# Side-chain replacements in a minibinder against a Crateriforma conspicua protein

The target was the dephospho-CoA kinase/protein folding accessory domain-containing protein of Crateriforma conspicua, possibly a single domain of it.

Target sequence: MDEDADLPIRLSHHDPRWRQEFQQIRSGVLQCGQGMITQVEHIGGTALPGRISQPIIDVLAGVHDANQMDEAALSIEGLYFRPLPPPHWDLSAVRLIKPRGGPVTHQLFLMPIGTPAWHAALAIRDHLRSDTEASLRFEDAKVGIWKRTGGDPEDYPRAKDGVFTHLMEQLNLP

Starting minibinder, 75 residues: MKKVNFSDVEFIDEGDGIIALKVSKEELTEQILELLKKMLGEDYEPEVEEDEEGISSFYLAKETIKQLKEFNEKQ

Predicted structure:
Amino acid sequence: MDEDADLPIRLSHHDPRWRQEFQQIRSGVLQCGQGMITQVEHIGGTALPGRISQPIIDVLAGVHDANQMDEAALSIEGLYFRPLPPPHWDLSAVRLIKPRGGPVTHQLFLMPIGTPAWHAALAIRDHLRSDTEASLRFEDAKVGIWKRTGGDPEDYPRAKDGVFTHLMEQLNLP
Amino acid sequence: MKKVNFSDVEFIDEGDGIIALKVSKEELTEQILELLKKMLGEDYEPEVEEDEEGISSFYLAKETIKQLKEFNEKQ
């Protein structure tokens, strides 16, 4: 069994330390970017106060100059991130995870500021932060999917994508 | 429409903020499903499991249970 990668997905009660973990990685990313990375945002389930989530800090990092994407991505690898294939929802984004081995604690998406994917990610995050019914619905959909899939590391993320697609439609996002 | 009677629902704390609702009466299961949709959106489809003994299980966040009970009292 490979071994850490095959472990069931875990959901955790909201941990106030998630905000602190984000702030720490945000500081490191801004510093290592040396001006190339000018905006770093907390997204995903751990960015929603009080909500159950996988304990993974999802980070959206923006460059203002698309020509700096490759250099910026290499600088992030210096924070013990390793690259993965791009996300299916934006093949031009760079996806990185930390640590390099073992269970993921941080996932980072690097992209130019102002792309449709950039705006969509923030619009979803902001909507879920401001609309209690939407955030409860999103949380419970994930809990239900988690229970139905038994936390299967392939089935759970695939089913969760459907929840995001539905949100995109509700918010009229491309 | 009518208030849902939660006295026949068993609530089990599953940890990590997740509560299981165990419901043996089909009519009550449907009432809870309708209440959830009314609160969270008619296009929302909660996950429900049914075991061999006919007991339905809902797995929901604790905060959803709190809101659901408050919403129910307003019906």

The target site comprised a helical face running from Glu133 to Arg148, the helical residue His166, and the loop residues Leu11, Ser12, His13, Arg51 and Ile52. Each step made one replacement in the binder and was compared with the best design so far, termed the baseline. All structures and outcomes were computed predictions, not experimental measurements.

## 1. G41R

Judged against the starting design, G41R conferred diminished predicted binding. Gly41, in a binder loop, had only grazed the target's Arg137, and the variant could not be placed reliably. Arginine may have been too bulky, or repelled by the nearby positive charge.

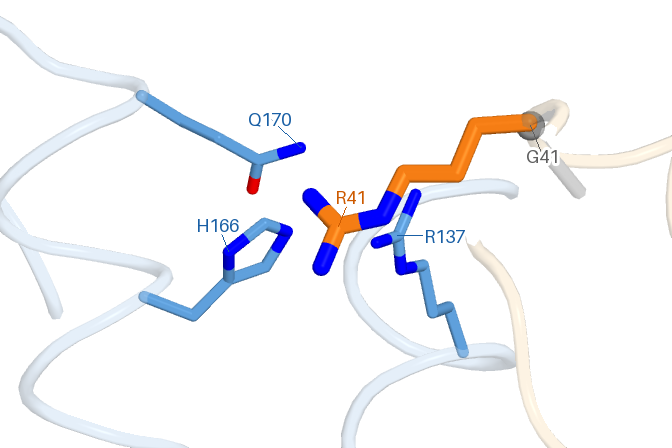
G41R overlaid on the earlier pose near Arg137, with the old side chain gray, the new one orange and target residues blue. Throughout, dashed lines are the polar contacts of just the one model drawn; the text goes by what most predictions agree on, which may be fewer bonds.

## 2. Y44Q

With Y44Q, predicted binding deteriorated sharply relative to the baseline. The binder's loop residue Tyr44 had rested against the target's Arg137, whereas glutamine yielded no dependable complex. The broad ring probably offered a packing surface that a flexible amide could not.

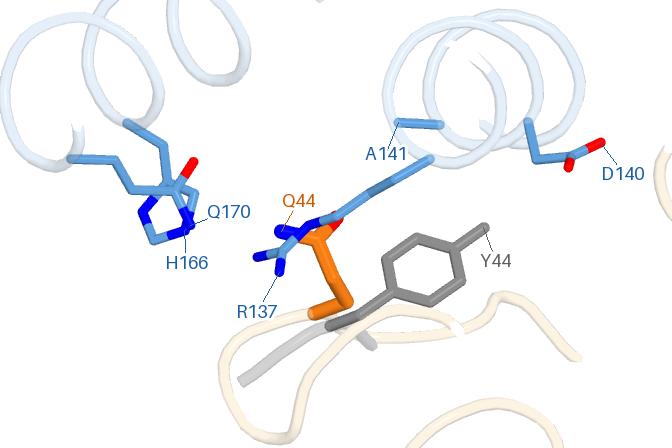
Y44Q overlaid on the earlier pose, with target residues Arg137, Asp140 and Ala141.

## 3. D16E

When introduced into the binder, D16E improved predicted binding. Asp16, in a loop, had contacted the target's Ser12. Glu16 kept that contact, reached Leu11 and hydrogen-bonded to the backbone of His13 through both its side chain and its own backbone. The extra methylene apparently gave the reach needed to engage this target loop. D16E entered the baseline.

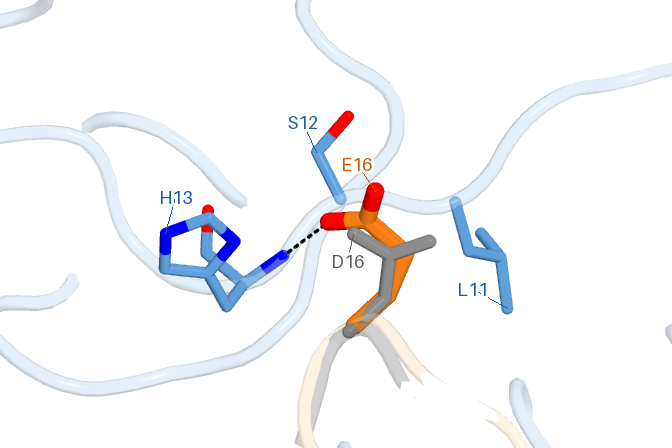
D16E with target residues Leu11, Ser12 and His13.

## 4. E16Y

There was reason to expect that E16Y made binding much weaker. Glu16 had been hydrogen-bonded to the target's His13, but with tyrosine no credible bound arrangement emerged. A rigid ring presumably could not reproduce that polar fit.

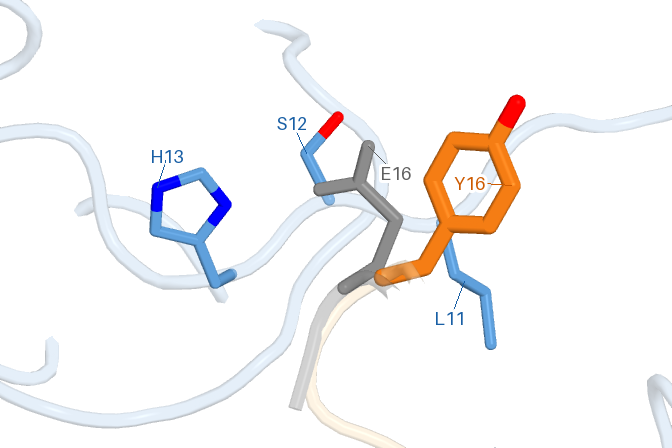
E16Y overlaid on the earlier pose, with target residues Leu11, Ser12 and His13.

## 5. E49L

Once E49L was introduced, the modelled interaction persisted at about the same strength. Glu49, on the binder's third strand, had scarcely met the target's Lys147 and Arg148, while leucine lay against both. Elsewhere, binder Glu14 gained a salt bridge to Lys147 and binder Gln67 lost contact with target Leu136. These changes may have offset one another, and Glu49 was retained.

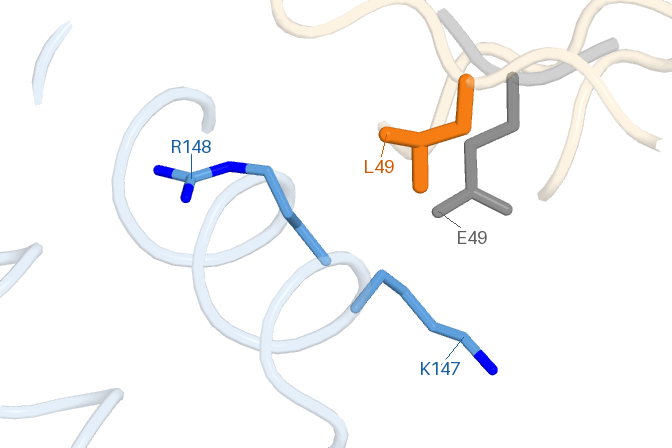
E49L with target residues Lys147 and Arg148.

## 6. E16Q

Compared with the baseline, E16Q conferred essentially no change in predicted binding. Like glutamate, glutamine contacted the target's Leu11 and Ser12 and bonded to the His13 backbone. The bond between backbones disappeared, but other hydrogen bonds formed to Ser12 and His13. Length and hydrogen bonding thus seemed to matter more than negative charge. Glu16 stayed.

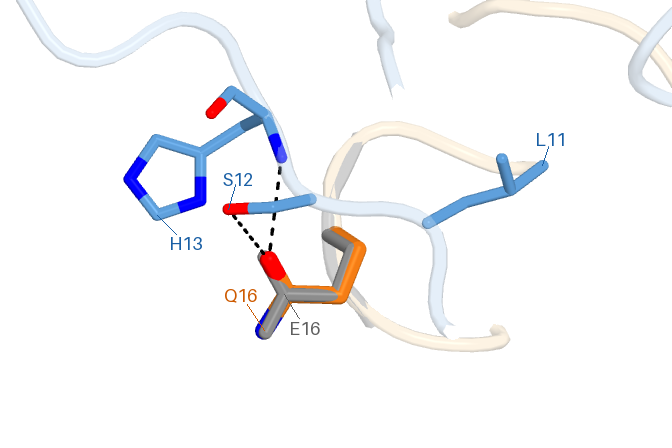
E16Q with target residues Leu11, Ser12 and His13.

## 7. L40V

With L40V, predicted binding deteriorated greatly. Leu40, in the binder's first helix, had packed against the target's Leu136 and Arg137, its backbone hydrogen-bonded to the latter. The variant's placement was uncertain. Valine is shorter and less suited to helices, so it may have disturbed both the packing and the backbone.

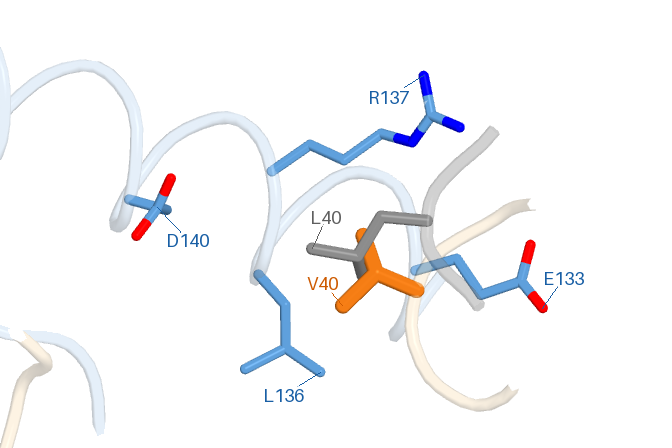
L40V with target residues Glu133, Leu136, Arg137 and Asp140.

## 8. E47Y

Introduced into the baseline, E47Y improved predicted binding greatly. Glu47, in a binder loop, had lain against the target's Gly144 and formed a salt bridge with Arg148. Tyrosine gave up the bridge but covered Gly144, Lys147 and Arg148, while binder Asp43 lost a hydrogen bond to target Gln170. Glycine leaves a hollow on a helix surface, and the ring plausibly filled it between the long basic side chains. E47Y was carried forward with D16E.

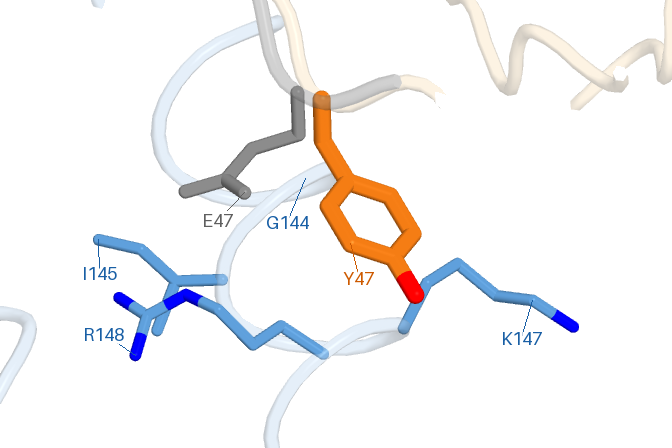
E47Y with target residues Gly144, Ile145, Lys147 and Arg148.

## 9. Y47L

Y47L was expected to make binding much weaker. Leucine kept the contact with the target's Gly144 but not those with Lys147 and Arg148. Binder Asp43 also lost its salt bridge to target Arg137 and its hydrogen bond to His166, although binder Leu40 gained contact with target Glu133. Hydrophobicity alone appeared insufficient at position 47.

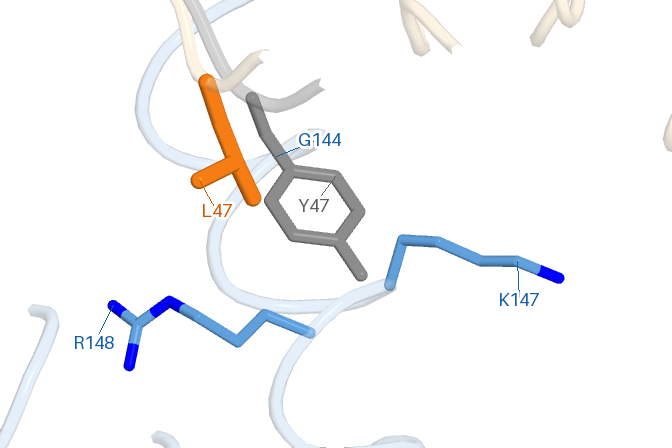
Y47L with target residues Gly144, Lys147 and Arg148.

## 10. Y47T

Once Y47T was introduced, the modelled interaction weakened markedly. Threonine touched the target's Gly144 and Arg148 and hydrogen-bonded to the latter, but missed Lys147. The new bond seemingly could not compensate for the surface lost with the ring.

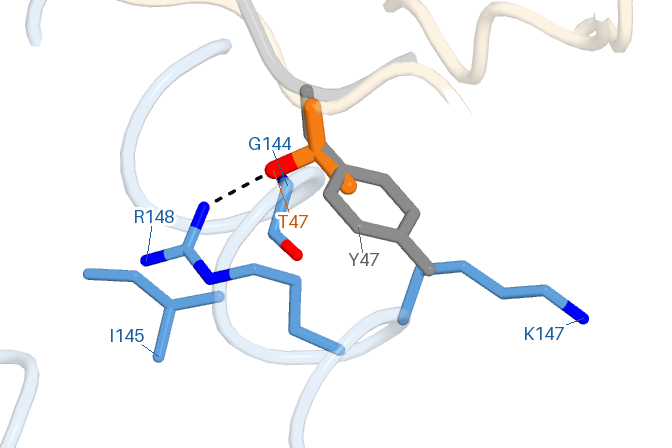
Y47T with target residues Gly144, Ile145, Lys147 and Arg148.

## 11. E16K

Judged against the baseline, E16K conferred diminished predicted binding. Lysine lay against the target's Leu11 and Trp146, abandoning Ser12 and the hydrogen bonds to His13. Binder Asp43 also lost its salt bridge with target Arg137. Unlike glutamate and glutamine, lysine has no side-chain hydrogen-bond acceptor, which may explain its departure from His13.

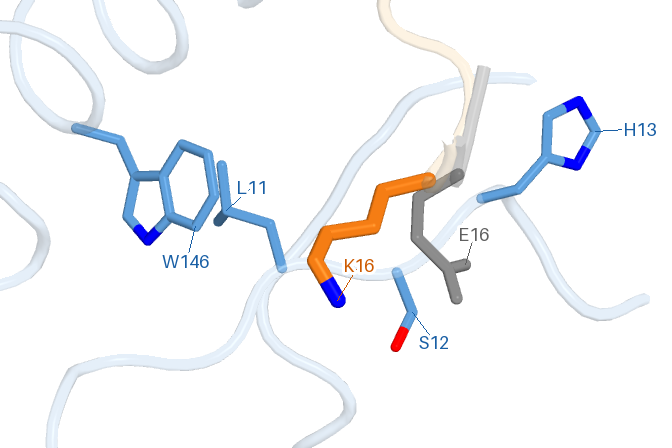
E16K with target residues Leu11, Ser12, His13 and Trp146.

## 12. E16F

For E16F, predicted binding deteriorated severely. Phenylalanine likewise settled on the target's Leu11 and Trp146 without bonding to His13, and binder Asp43 lost its hydrogen bond to target His166. Together with E16Y, this suggested that aromatic bulk was a poor substitute for the polar contacts.

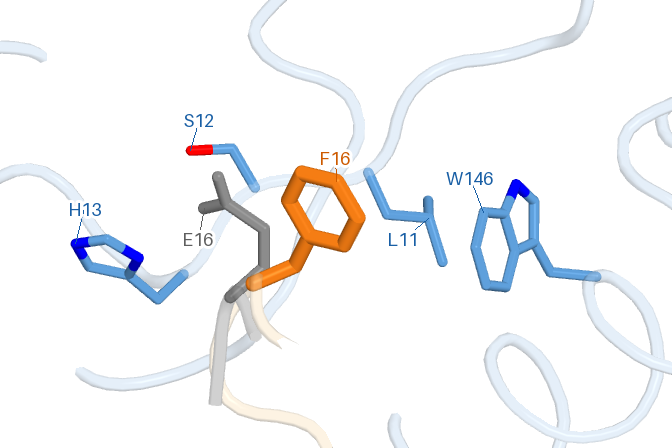
E16F with target residues Leu11, Ser12, His13 and Trp146.

## 13. Y47M

When placed in the binder, Y47M strongly impaired predicted binding. Methionine met the target's Gly144, Lys147 and Arg148 just as tyrosine had, so the contacts did not explain the loss. A flat, rigid ring may have fitted this surface better than a flexible chain.

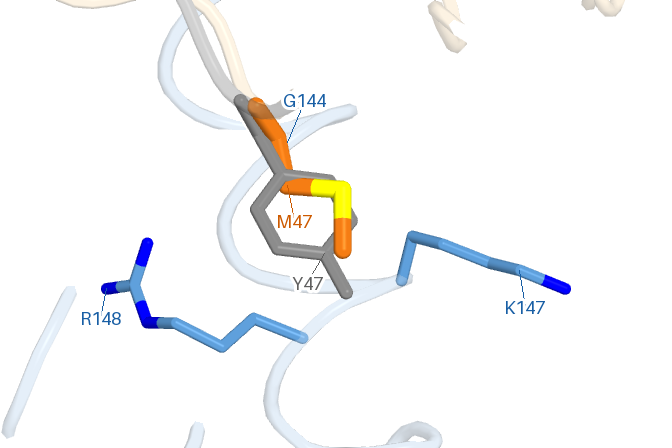
Y47M with target residues Gly144, Lys147 and Arg148.

## 14. L60M

There was reason to expect that L60M made binding stronger. Leu60, on the binder's fourth strand, had brushed the target's Asp140 and Val143, and methionine only brushed Asp140, so direct contacts did not account for the gain.

Elsewhere, binder Glu14 gained a salt bridge to target Lys147, binder Ile18 reached target Ile52, and binder Tyr44 hydrogen-bonded to Asp140. In exchange, the binder's Ala61 and Thr64 lost their hydrogen bonds to Asp140, and its Glu63 left target Leu136. The unbranched methionine may have let the interface settle differently. L60M joined the baseline.

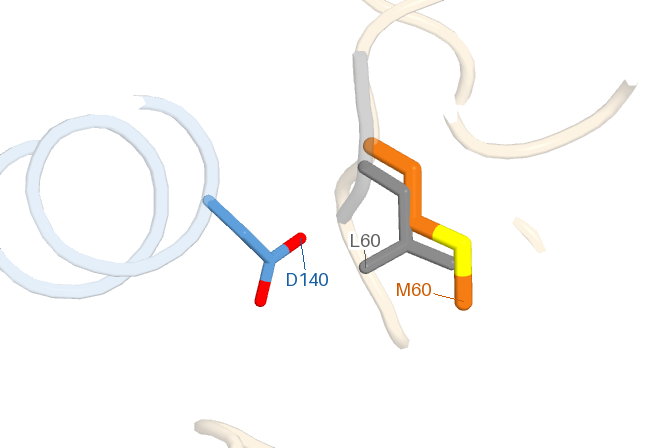
L60M with target residue Asp140.

## 15. L40E

Once L40E was introduced, the predicted interaction weakened greatly. Leu40 had by then been lying against the target's Leu136, Arg137 and Asp140, and glutamate gave no trustworthy complex. A carboxylate was probably costly to bury there, particularly beside Asp140.

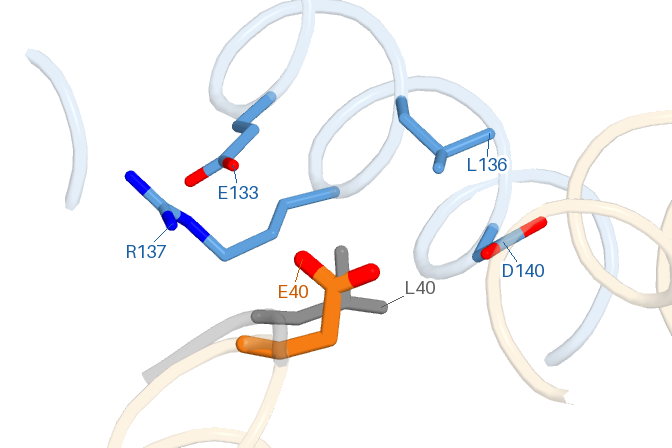
L40E with target residues Glu133, Leu136, Arg137 and Asp140.

## 16. Y44D

Against the baseline, Y44D conferred much diminished predicted binding. Tyr44 had covered the target's Arg137, Asp140 and Ala141, hydrogen-bonding to Asp140 and the Ala141 backbone. Aspartate held no lasting contact, and the binder shifted, losing the salt bridges from its Glu14 and Asp43 and the packing of its Leu40 against target Leu136. The tyrosine therefore seemed to help position the whole binder.

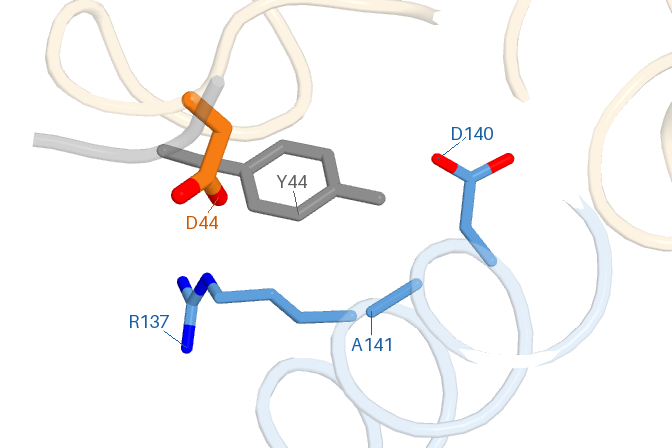
Y44D with target residues Arg137, Asp140 and Ala141.

## 17. A61D

With A61D, predicted binding deteriorated steeply. Ala61, on the binder's fourth strand, had made only slight contact with the target's Ile52 and Glu139, and the variant found no reliable position. Aspartate may have been crowded there or repelled by Glu139.

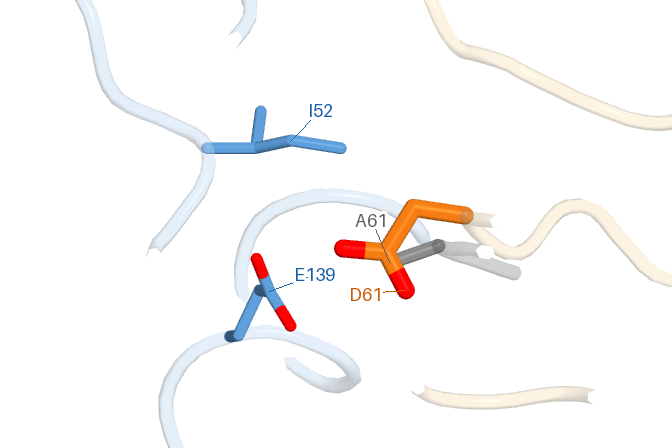
A61D overlaid on the earlier pose, with target residues Ile52 and Glu139.

## The resulting design and the target's preferences

The best design carried D16E+E47Y+L60M. It was predicted to bind far better than the starting design, through a confidently modelled interface.

Final sequence: MKKVNFSDVEFIDEGEGIIALKVSKEELTEQILELLKKMLGEDYEPYVEEDEEGISSFYMAKETIKQLKEFNEKQ

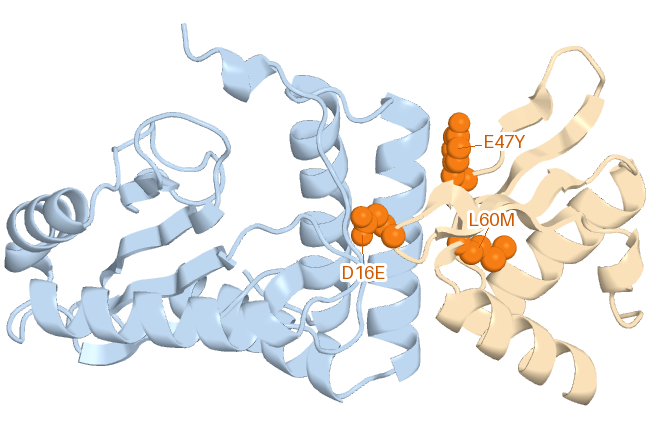
The final complex, with the target pale blue, the binder pale orange and side chains that differ from the start as orange spheres.

The predictions favored a binder that covered the target helix with large side chains: Leu40 and Tyr44 around the target's Arg137 and Asp140, and Tyr47 over its Gly144, against Lys147 and Arg148. At binder position 16 they favored glutamate or glutamine, apparently for the reach to hydrogen-bond with target His13. Methionine was preferred to leucine at position 60, probably through indirect effects. The binder's Glu14 and Asp43 added salt bridges, and its Ile18, Tyr59 and Gln67 added packing, although none of these was varied.

Binder position 49 accepted glutamate or leucine about equally. The choices to avoid, according to the predictions, were valine or glutamate at 40, arginine at 41, aspartate at 61, aspartate, lysine or an aromatic ring at 16, and non-aromatic replacements for the tyrosines at 44 and 47.